User: The target is a Sel1 repeat family protein from Jiella.

Target sequence: MDIQGFLASVENGGAYVEADLLVDLGMRAALGRDGGVDLVSAHMYFNLADRKGAAGAAVYRQDVAQQMTRAEIVQALKAARHWLSLH

Starting nanobody, numbered sequentially: QVQLVETGGGLVQPGGSLKLSCAASGSTSGINLMGWYRQAPGKQRELVATMLSRIIEDSEDSVKGRFTISRDNAKNTVYLQMNSLKPEDTAVYYCNALVRGSGYYDYWGQGTQVTVSS

Backbone model:
């Protein structure tokens, strides 16, 4: 499933598959697979995955955070909060 | 400015192993991703494996299970352990560092030849 299909699935509440897919989205963002490195999105996805119980997601989030500014981390936390308000 | 120097290439028989190393020097504090690309004659340069800093990494499907990327951040060095080598792995292997400043900038090593042949 591509990123577009995953996002549509998340909107429809595929919760347990979502945790693994959120980790995959975080990995793609951190490694620049989909148009360049995006640490803010990576942090957001790993945060959301962690909240859904994906083992290891917090460690991935911390790995990304080591390269982020404080402002970027705040931005990522706001993005995760916004995501949760929509779903 | 970042300089990258690859070592560890060579001639190896099918099924053999090699370990590539790439040391980064210069302004290394901004290094984001480090990784390996390869280019076989007549083909486009293709990604082999990349790694963020500690545990976030990925590799191309064709090398999964055979190649392992690792980093020693204290030495600003990235490694590629290549096992179960096949003739189709023959290529020049290039180290890459993605460096974060006002944007993201790629730096490349000179490349090291890997030849897998009987």

Expert: All structures and effects on binding here are a model's predictions, presumably reasonable but not measured.

User: The binder's I56, in CDR2, packs against target M27, A30, L31, F46, Y60 and D63. If I56->F went in, would the complex be more or less stable?

Expert: Much less stable, by prediction, so I56 stays. The variant has no reliable pose. This largely hydrophobic pocket probably fits isoleucine too closely to admit a ring.

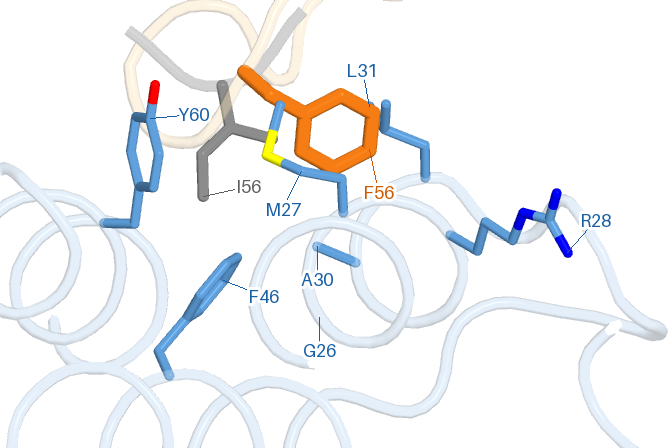
I56->F overlaid on the earlier pose near target M27, L31, F46 and Y60, with the old side chain gray, the new one orange and target residues blue. Throughout, dashed lines are the polar contacts of just the one model drawn; the discussion ignores those that don't recur across predictions.

User: In CDR2, T50 grazes target L31, and E57 grazes M27 and L31. What happens to binding with T50->S + E57->Q?

Expert: It is predicted to improve, making this the best design so far. S50 hydrogen-bonds to target R33 and Q57 keeps the light contacts, although backbone hydrogen bonds to target D63 and Q67 are lost. The new bond may help, but neither edit can take the credit alone.

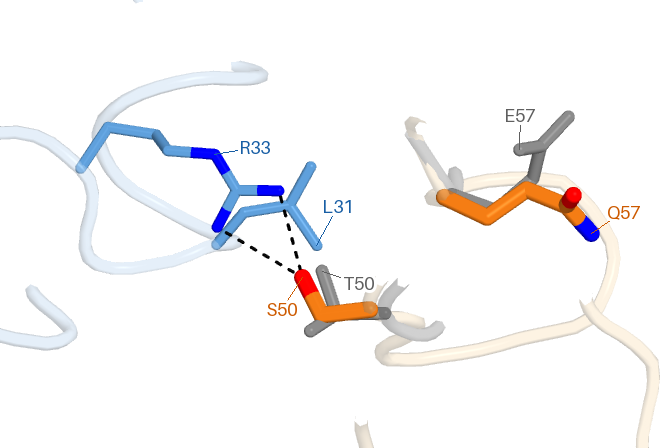
T50->S + E57->Q beside target L31 and R33.

User: The binder's Q57 only brushes target M27 and L31. Does Q57->M make it less sticky?

Expert: Yes, far less in the prediction, so Q57 stays. No convincing complex emerges. Methionine might seem suited to those greasy neighbors, and the contacts don't explain the drop.

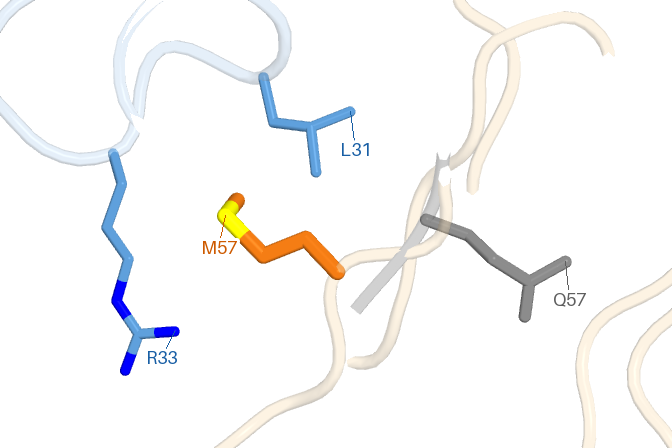
Q57->M near target L31 and R33.

User: In CDR2, L52 packs against target Q67 and bonds to it through the backbone, while S53 hydrogen-bonds to target D63. Should L52->Y + S53->D go into affinity maturation?

Expert: No; the pair seems to undermine predicted binding badly, leaving the pose uncertain. Aspartate could repel D63 and tyrosine could crowd Q67, but their effects can't be separated.

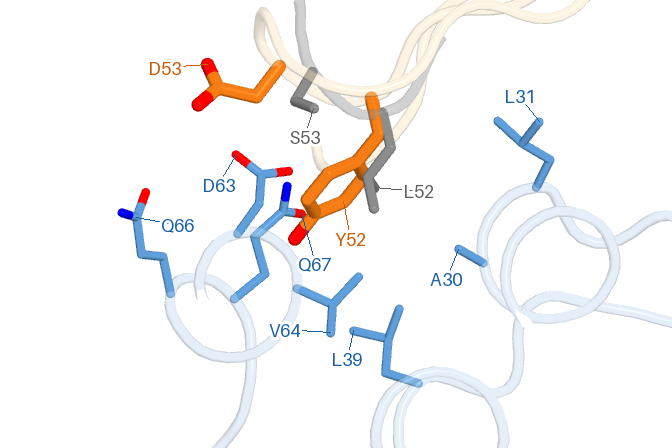
L52->Y + S53->D overlaid on the earlier pose near target D63 and Q67.

User: If Q57->I replaced the binder's glutamine at the edge of target M27 and L31, would the complex be more or less stable?

Expert: It is expected to be far less stable, with no dependable pose. Like methionine, isoleucine removes a polar group, which this position may need.

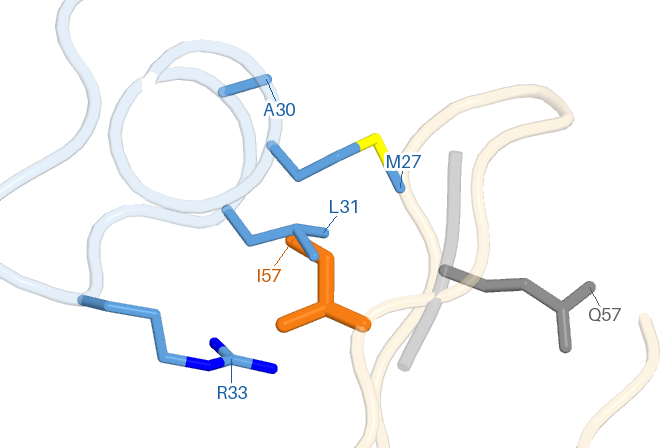
Q57->I overlaid on the earlier pose near target M27, L31 and R33.

User: M51, in CDR2, hardly reaches target L31. What happens to binding with M51->W?

Expert: Predicted binding gets much weaker, so M51 stays. The model can't place the variant with confidence. So faint a contact explains little; tryptophan's bulk may distort the loop.

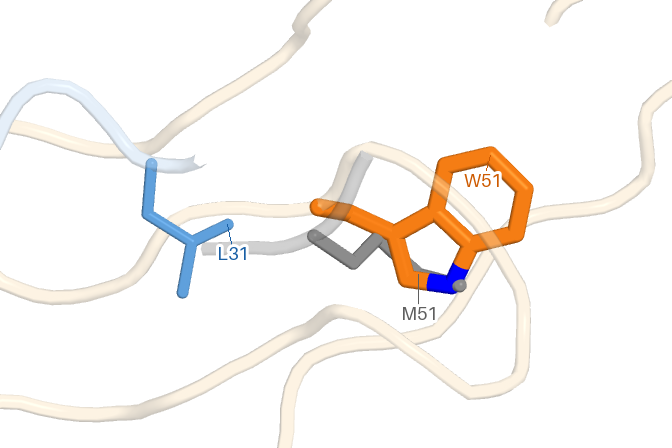
M51->W near target L31.

User: With Q57->W, where the binder's glutamine skims target M27 and L31, does it become less sticky?

Expert: Yes, much less by prediction, and the pose is again unresolved. Hydrophobic replacements of differing shapes all do poorly, suggesting that polarity matters here.

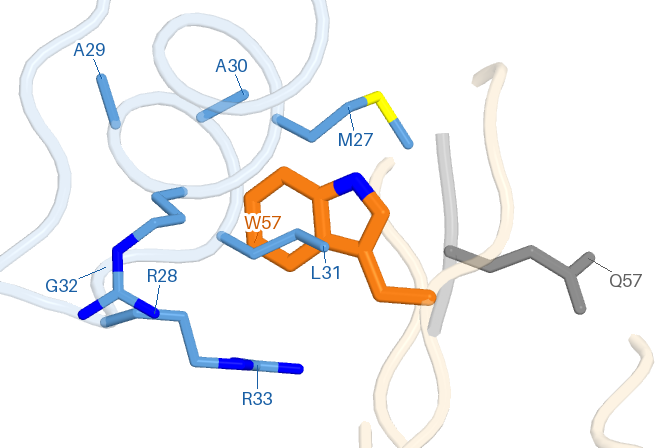
Q57->W overlaid on the earlier pose near target M27, L31 and R33.

User: N32, in CDR1, hydrogen-bonds to target Q67. Should N32->L go into affinity maturation?

Expert: Yes; it seems to boost predicted binding and joins the best design so far. L32 packs against target V37, L39 and Q67. Covering that nonpolar patch apparently outweighs losing the hydrogen bonds from binder N32 and L52 to Q67, along with binder Y104's contact with V37.

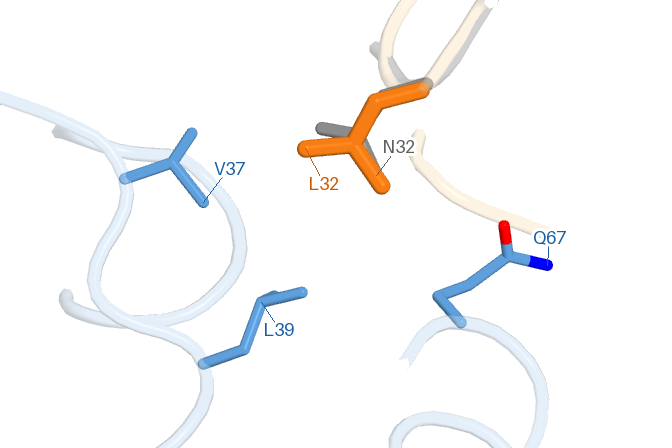
N32->L beside target V37, L39 and Q67.

User: L98, in CDR3, rests on target V37. If L98->K went in, would the complex be more or less stable?

Expert: About equally stable in the model, so L98 is kept. K98 only grazes V37, and binder L32 loses its contact there, but binder Y104 regains one. That exchange may even things out.

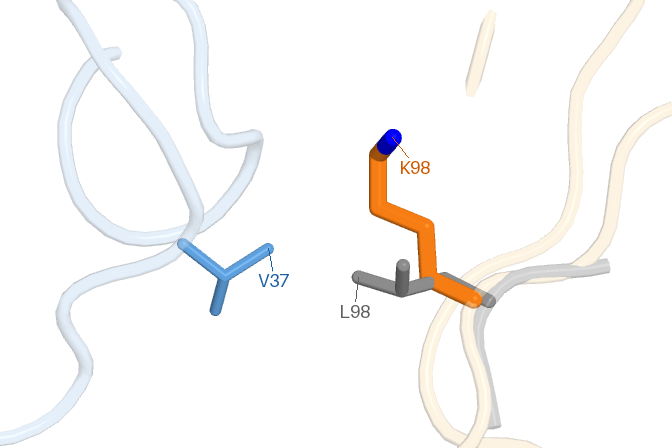
L98->K beside target V37.

User: I55, in CDR2, packs against target V59, Y60 and D63. What happens to binding with I55->Y?

Expert: The prediction improves, and Y55 enters the best design so far. It lies against V59 and Y60, leaving D63. Binder I56 also gives up D63 and gains Y60, while binder S53 now packs on D63 and Y104 on V37. The ring probably suits this nonpolar, aromatic surface, though the neighbors' adjustments may contribute.

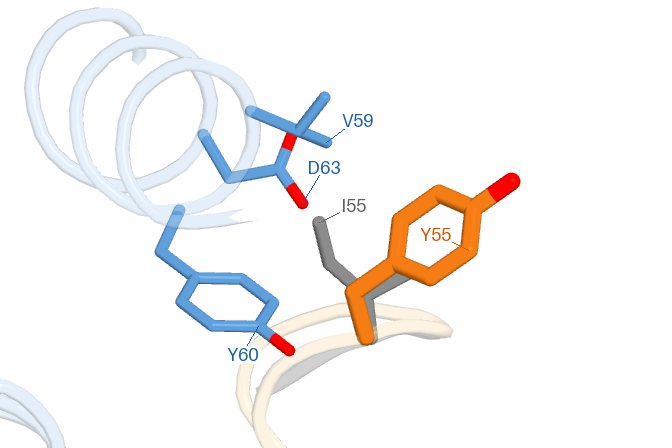
I55->Y beside target V59, Y60 and D63.

User: The binder's S50 hydrogen-bonds to target R33. Does reverting it with S50->T make the binder less sticky?

Expert: Yes, far less in the model, so S50 stays. The pose shifts, and T50 makes no consistent target contact. Threonine also has a hydroxyl, so its extra methyl group probably disturbs the fit in this design.

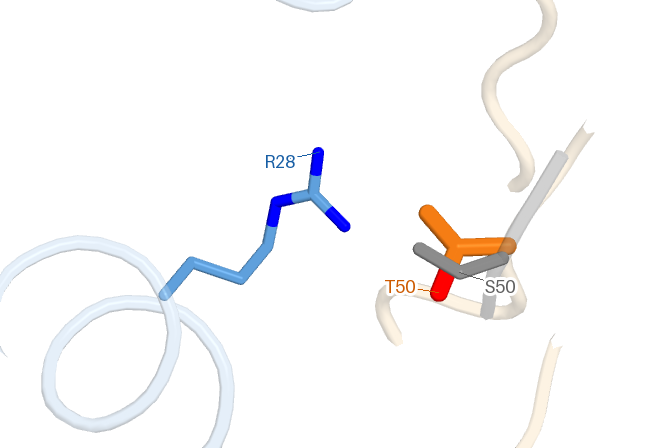
S50->T near target R28, with the old binder overlaid on the new pose.

User: The binder's S53 both hydrogen-bonds to and packs against target D63. Should S53->L go into affinity maturation?

Expert: No; predicted binding falls sharply, and no trustworthy pose remains. Leucine can't donate that hydrogen bond and would likely press a greasy group against the carboxylate.

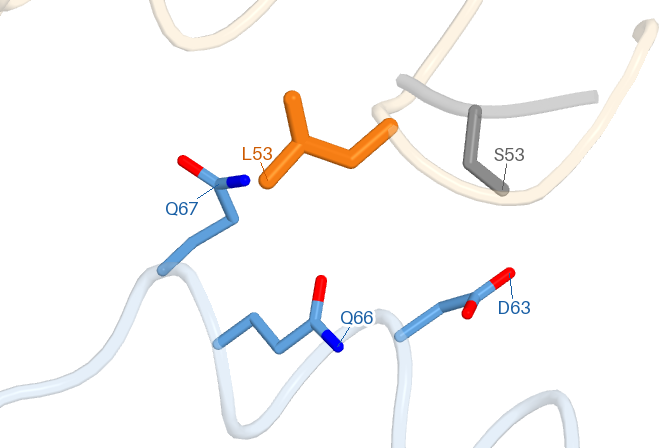
S53->L overlaid on the earlier pose near target D63, Q66 and Q67.

User: If S53->N replaced that same serine, bonded to target D63, would the complex be more or less stable?

Expert: Much less stable, the model suggests, with no settled pose. Asparagine can donate hydrogen bonds, so polarity alone seems insufficient. Serine's small size probably matters too, and it stays.

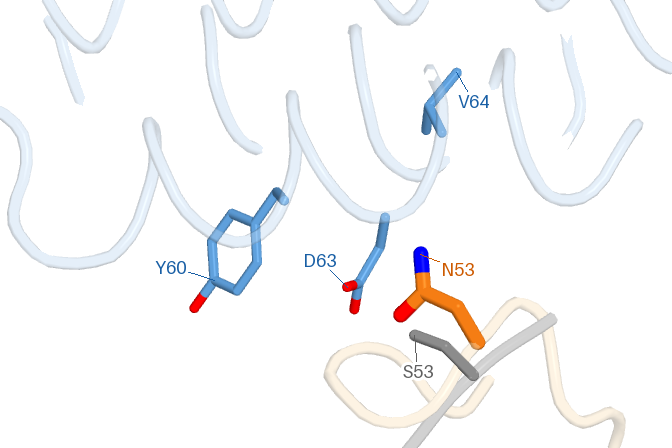
S53->N overlaid on the earlier pose near target Y60, D63 and V64.

User: The binder's L32 sits against target V37, L39 and Q67. What happens to binding with L32->R?

Expert: It is predicted to get much weaker, so L32 stays. R32 keeps only Q67, and binder S53 stops packing on target D63. A charged side chain seems a poor match for the V37 and L39 patch.

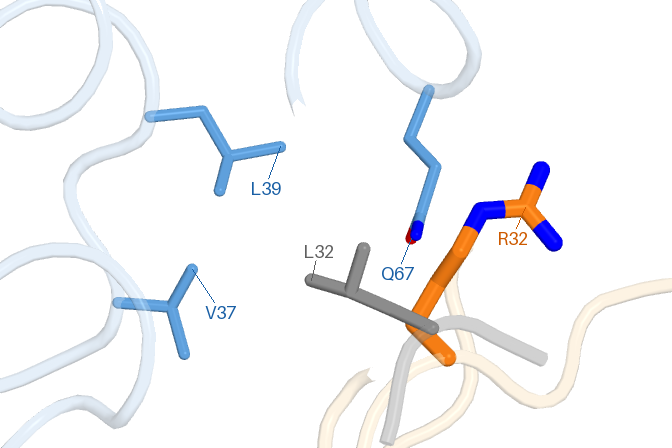
L32->R near target V37, L39 and Q67.

User: D58, in CDR2, now packs against target L31. Does D58->R make the binder less sticky?

Expert: Yes, far less by prediction, with no credible pose, so D58 stays. It formed a salt bridge with target R33 in the starting design, so arginine here probably brings like charges together.

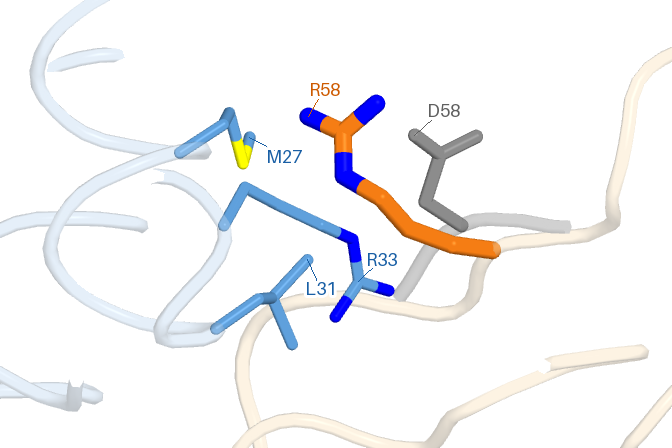
D58->R overlaid on the earlier pose near target M27, L31 and R33.

User: The binder's I56 currently packs against target M27, L31, F46 and Y60. Should I56->F go into affinity maturation in this background?

Expert: No; it again seems to undermine predicted binding severely, leaving the placement uncertain. The edits adopted since the first round apparently make no room for a ring.

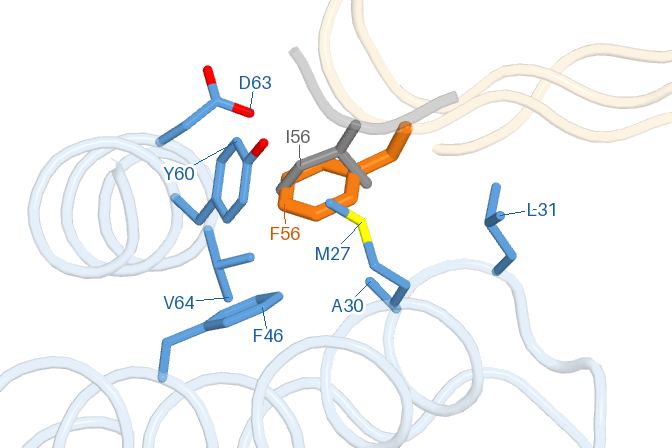
I56->F near target M27, L31, F46 and Y60.

User: The binder's L33, in CDR1, packs against target L31. If L33->K went in, would the complex be more or less stable?

Expert: Less stable by prediction, so L33 stays. K33 still packs on L31 and hydrogen-bonds to its backbone, and binder L52 gains contact with target A30. However, binder S50 loses its bond to target R33, and binder Y104 leaves target V37. Those losses, or the cost of partly burying a charge, may outweigh the gains.

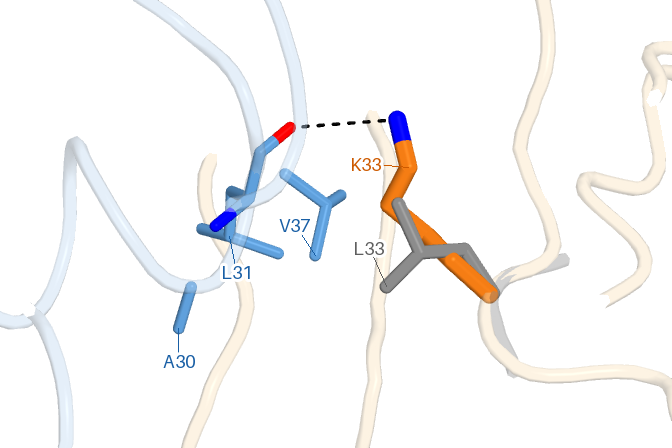
L33->K beside target A30, L31 and V37.

User: The binder's Y55 lies against target V59 and Y60, and its D58 against target L31. What happens to binding with Y55->S + D58->E?

Expert: Nothing really; predicted binding is roughly unchanged, and neither edit is kept. S55 touches only Y60, while E58 retains L31 and forms a salt bridge with target R33. Binder S50 and framework residue L47 lose their R33 contacts. The salt bridge may offset the losses, but the pair hides each edit's own effect.

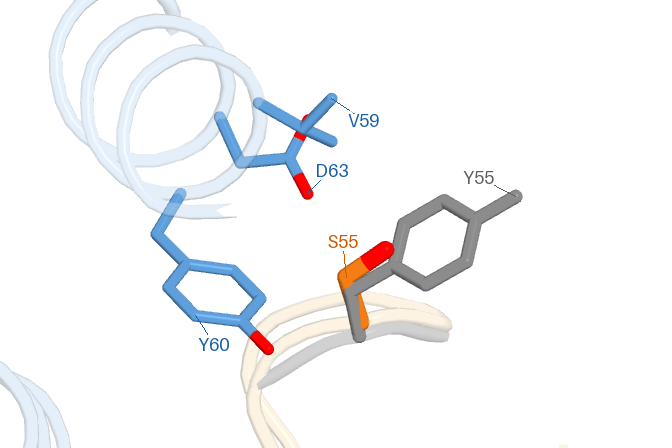
Y55->S beside target V59, Y60 and D63.

User: Which design is best overall?

Expert: The one carrying N32->L + T50->S + I55->Y + E57->Q. It is predicted to bind far better than the start, with a confidently modelled interface.

Final sequence: QVQLVETGGGLVQPGGSLKLSCAASGSTSGILLMGWYRQAPGKQRELVASMLSRYIQDSEDSVKGRFTISRDNAKNTVYLQMNSLKPEDTAVYYCNALVRGSGYYDYWGQGTQVTVSS

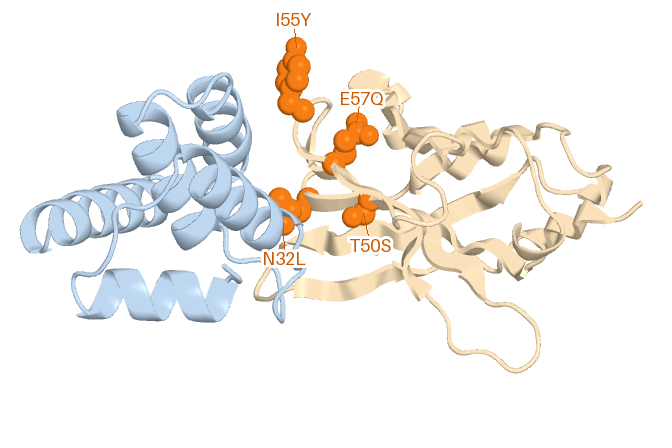
The whole final complex, with the target pale blue, the binder pale orange and side chains that differ from the start as orange spheres.

User: What does this target want from a binder?

Expert: The predictions favor closely fitted hydrophobic packing, much of it from CDR2. Binder I56 fills the pocket of target M27, L31, F46 and Y60, with Y55 alongside on V59 and Y60. In CDR1, leucine suits both position 32, over target V37 and L39, and position 33, against target L31.

Small hydroxyl side chains are favored at binder 50 and 53, facing target R33 and D63. Position 57 appears to need a polar residue such as glutamine, and 58 an acidic one. In CDR3, L98 and Y104 cover target V37, with 98 tolerating lysine. Binder R100 bonds to target Q67's backbone and pairs with E72, though no round tests it.

The predictions argue against large rings at binder 51 and 56, hydrophobic residues at 57, enlarging either serine, and positive charge at 32, 33 or 58.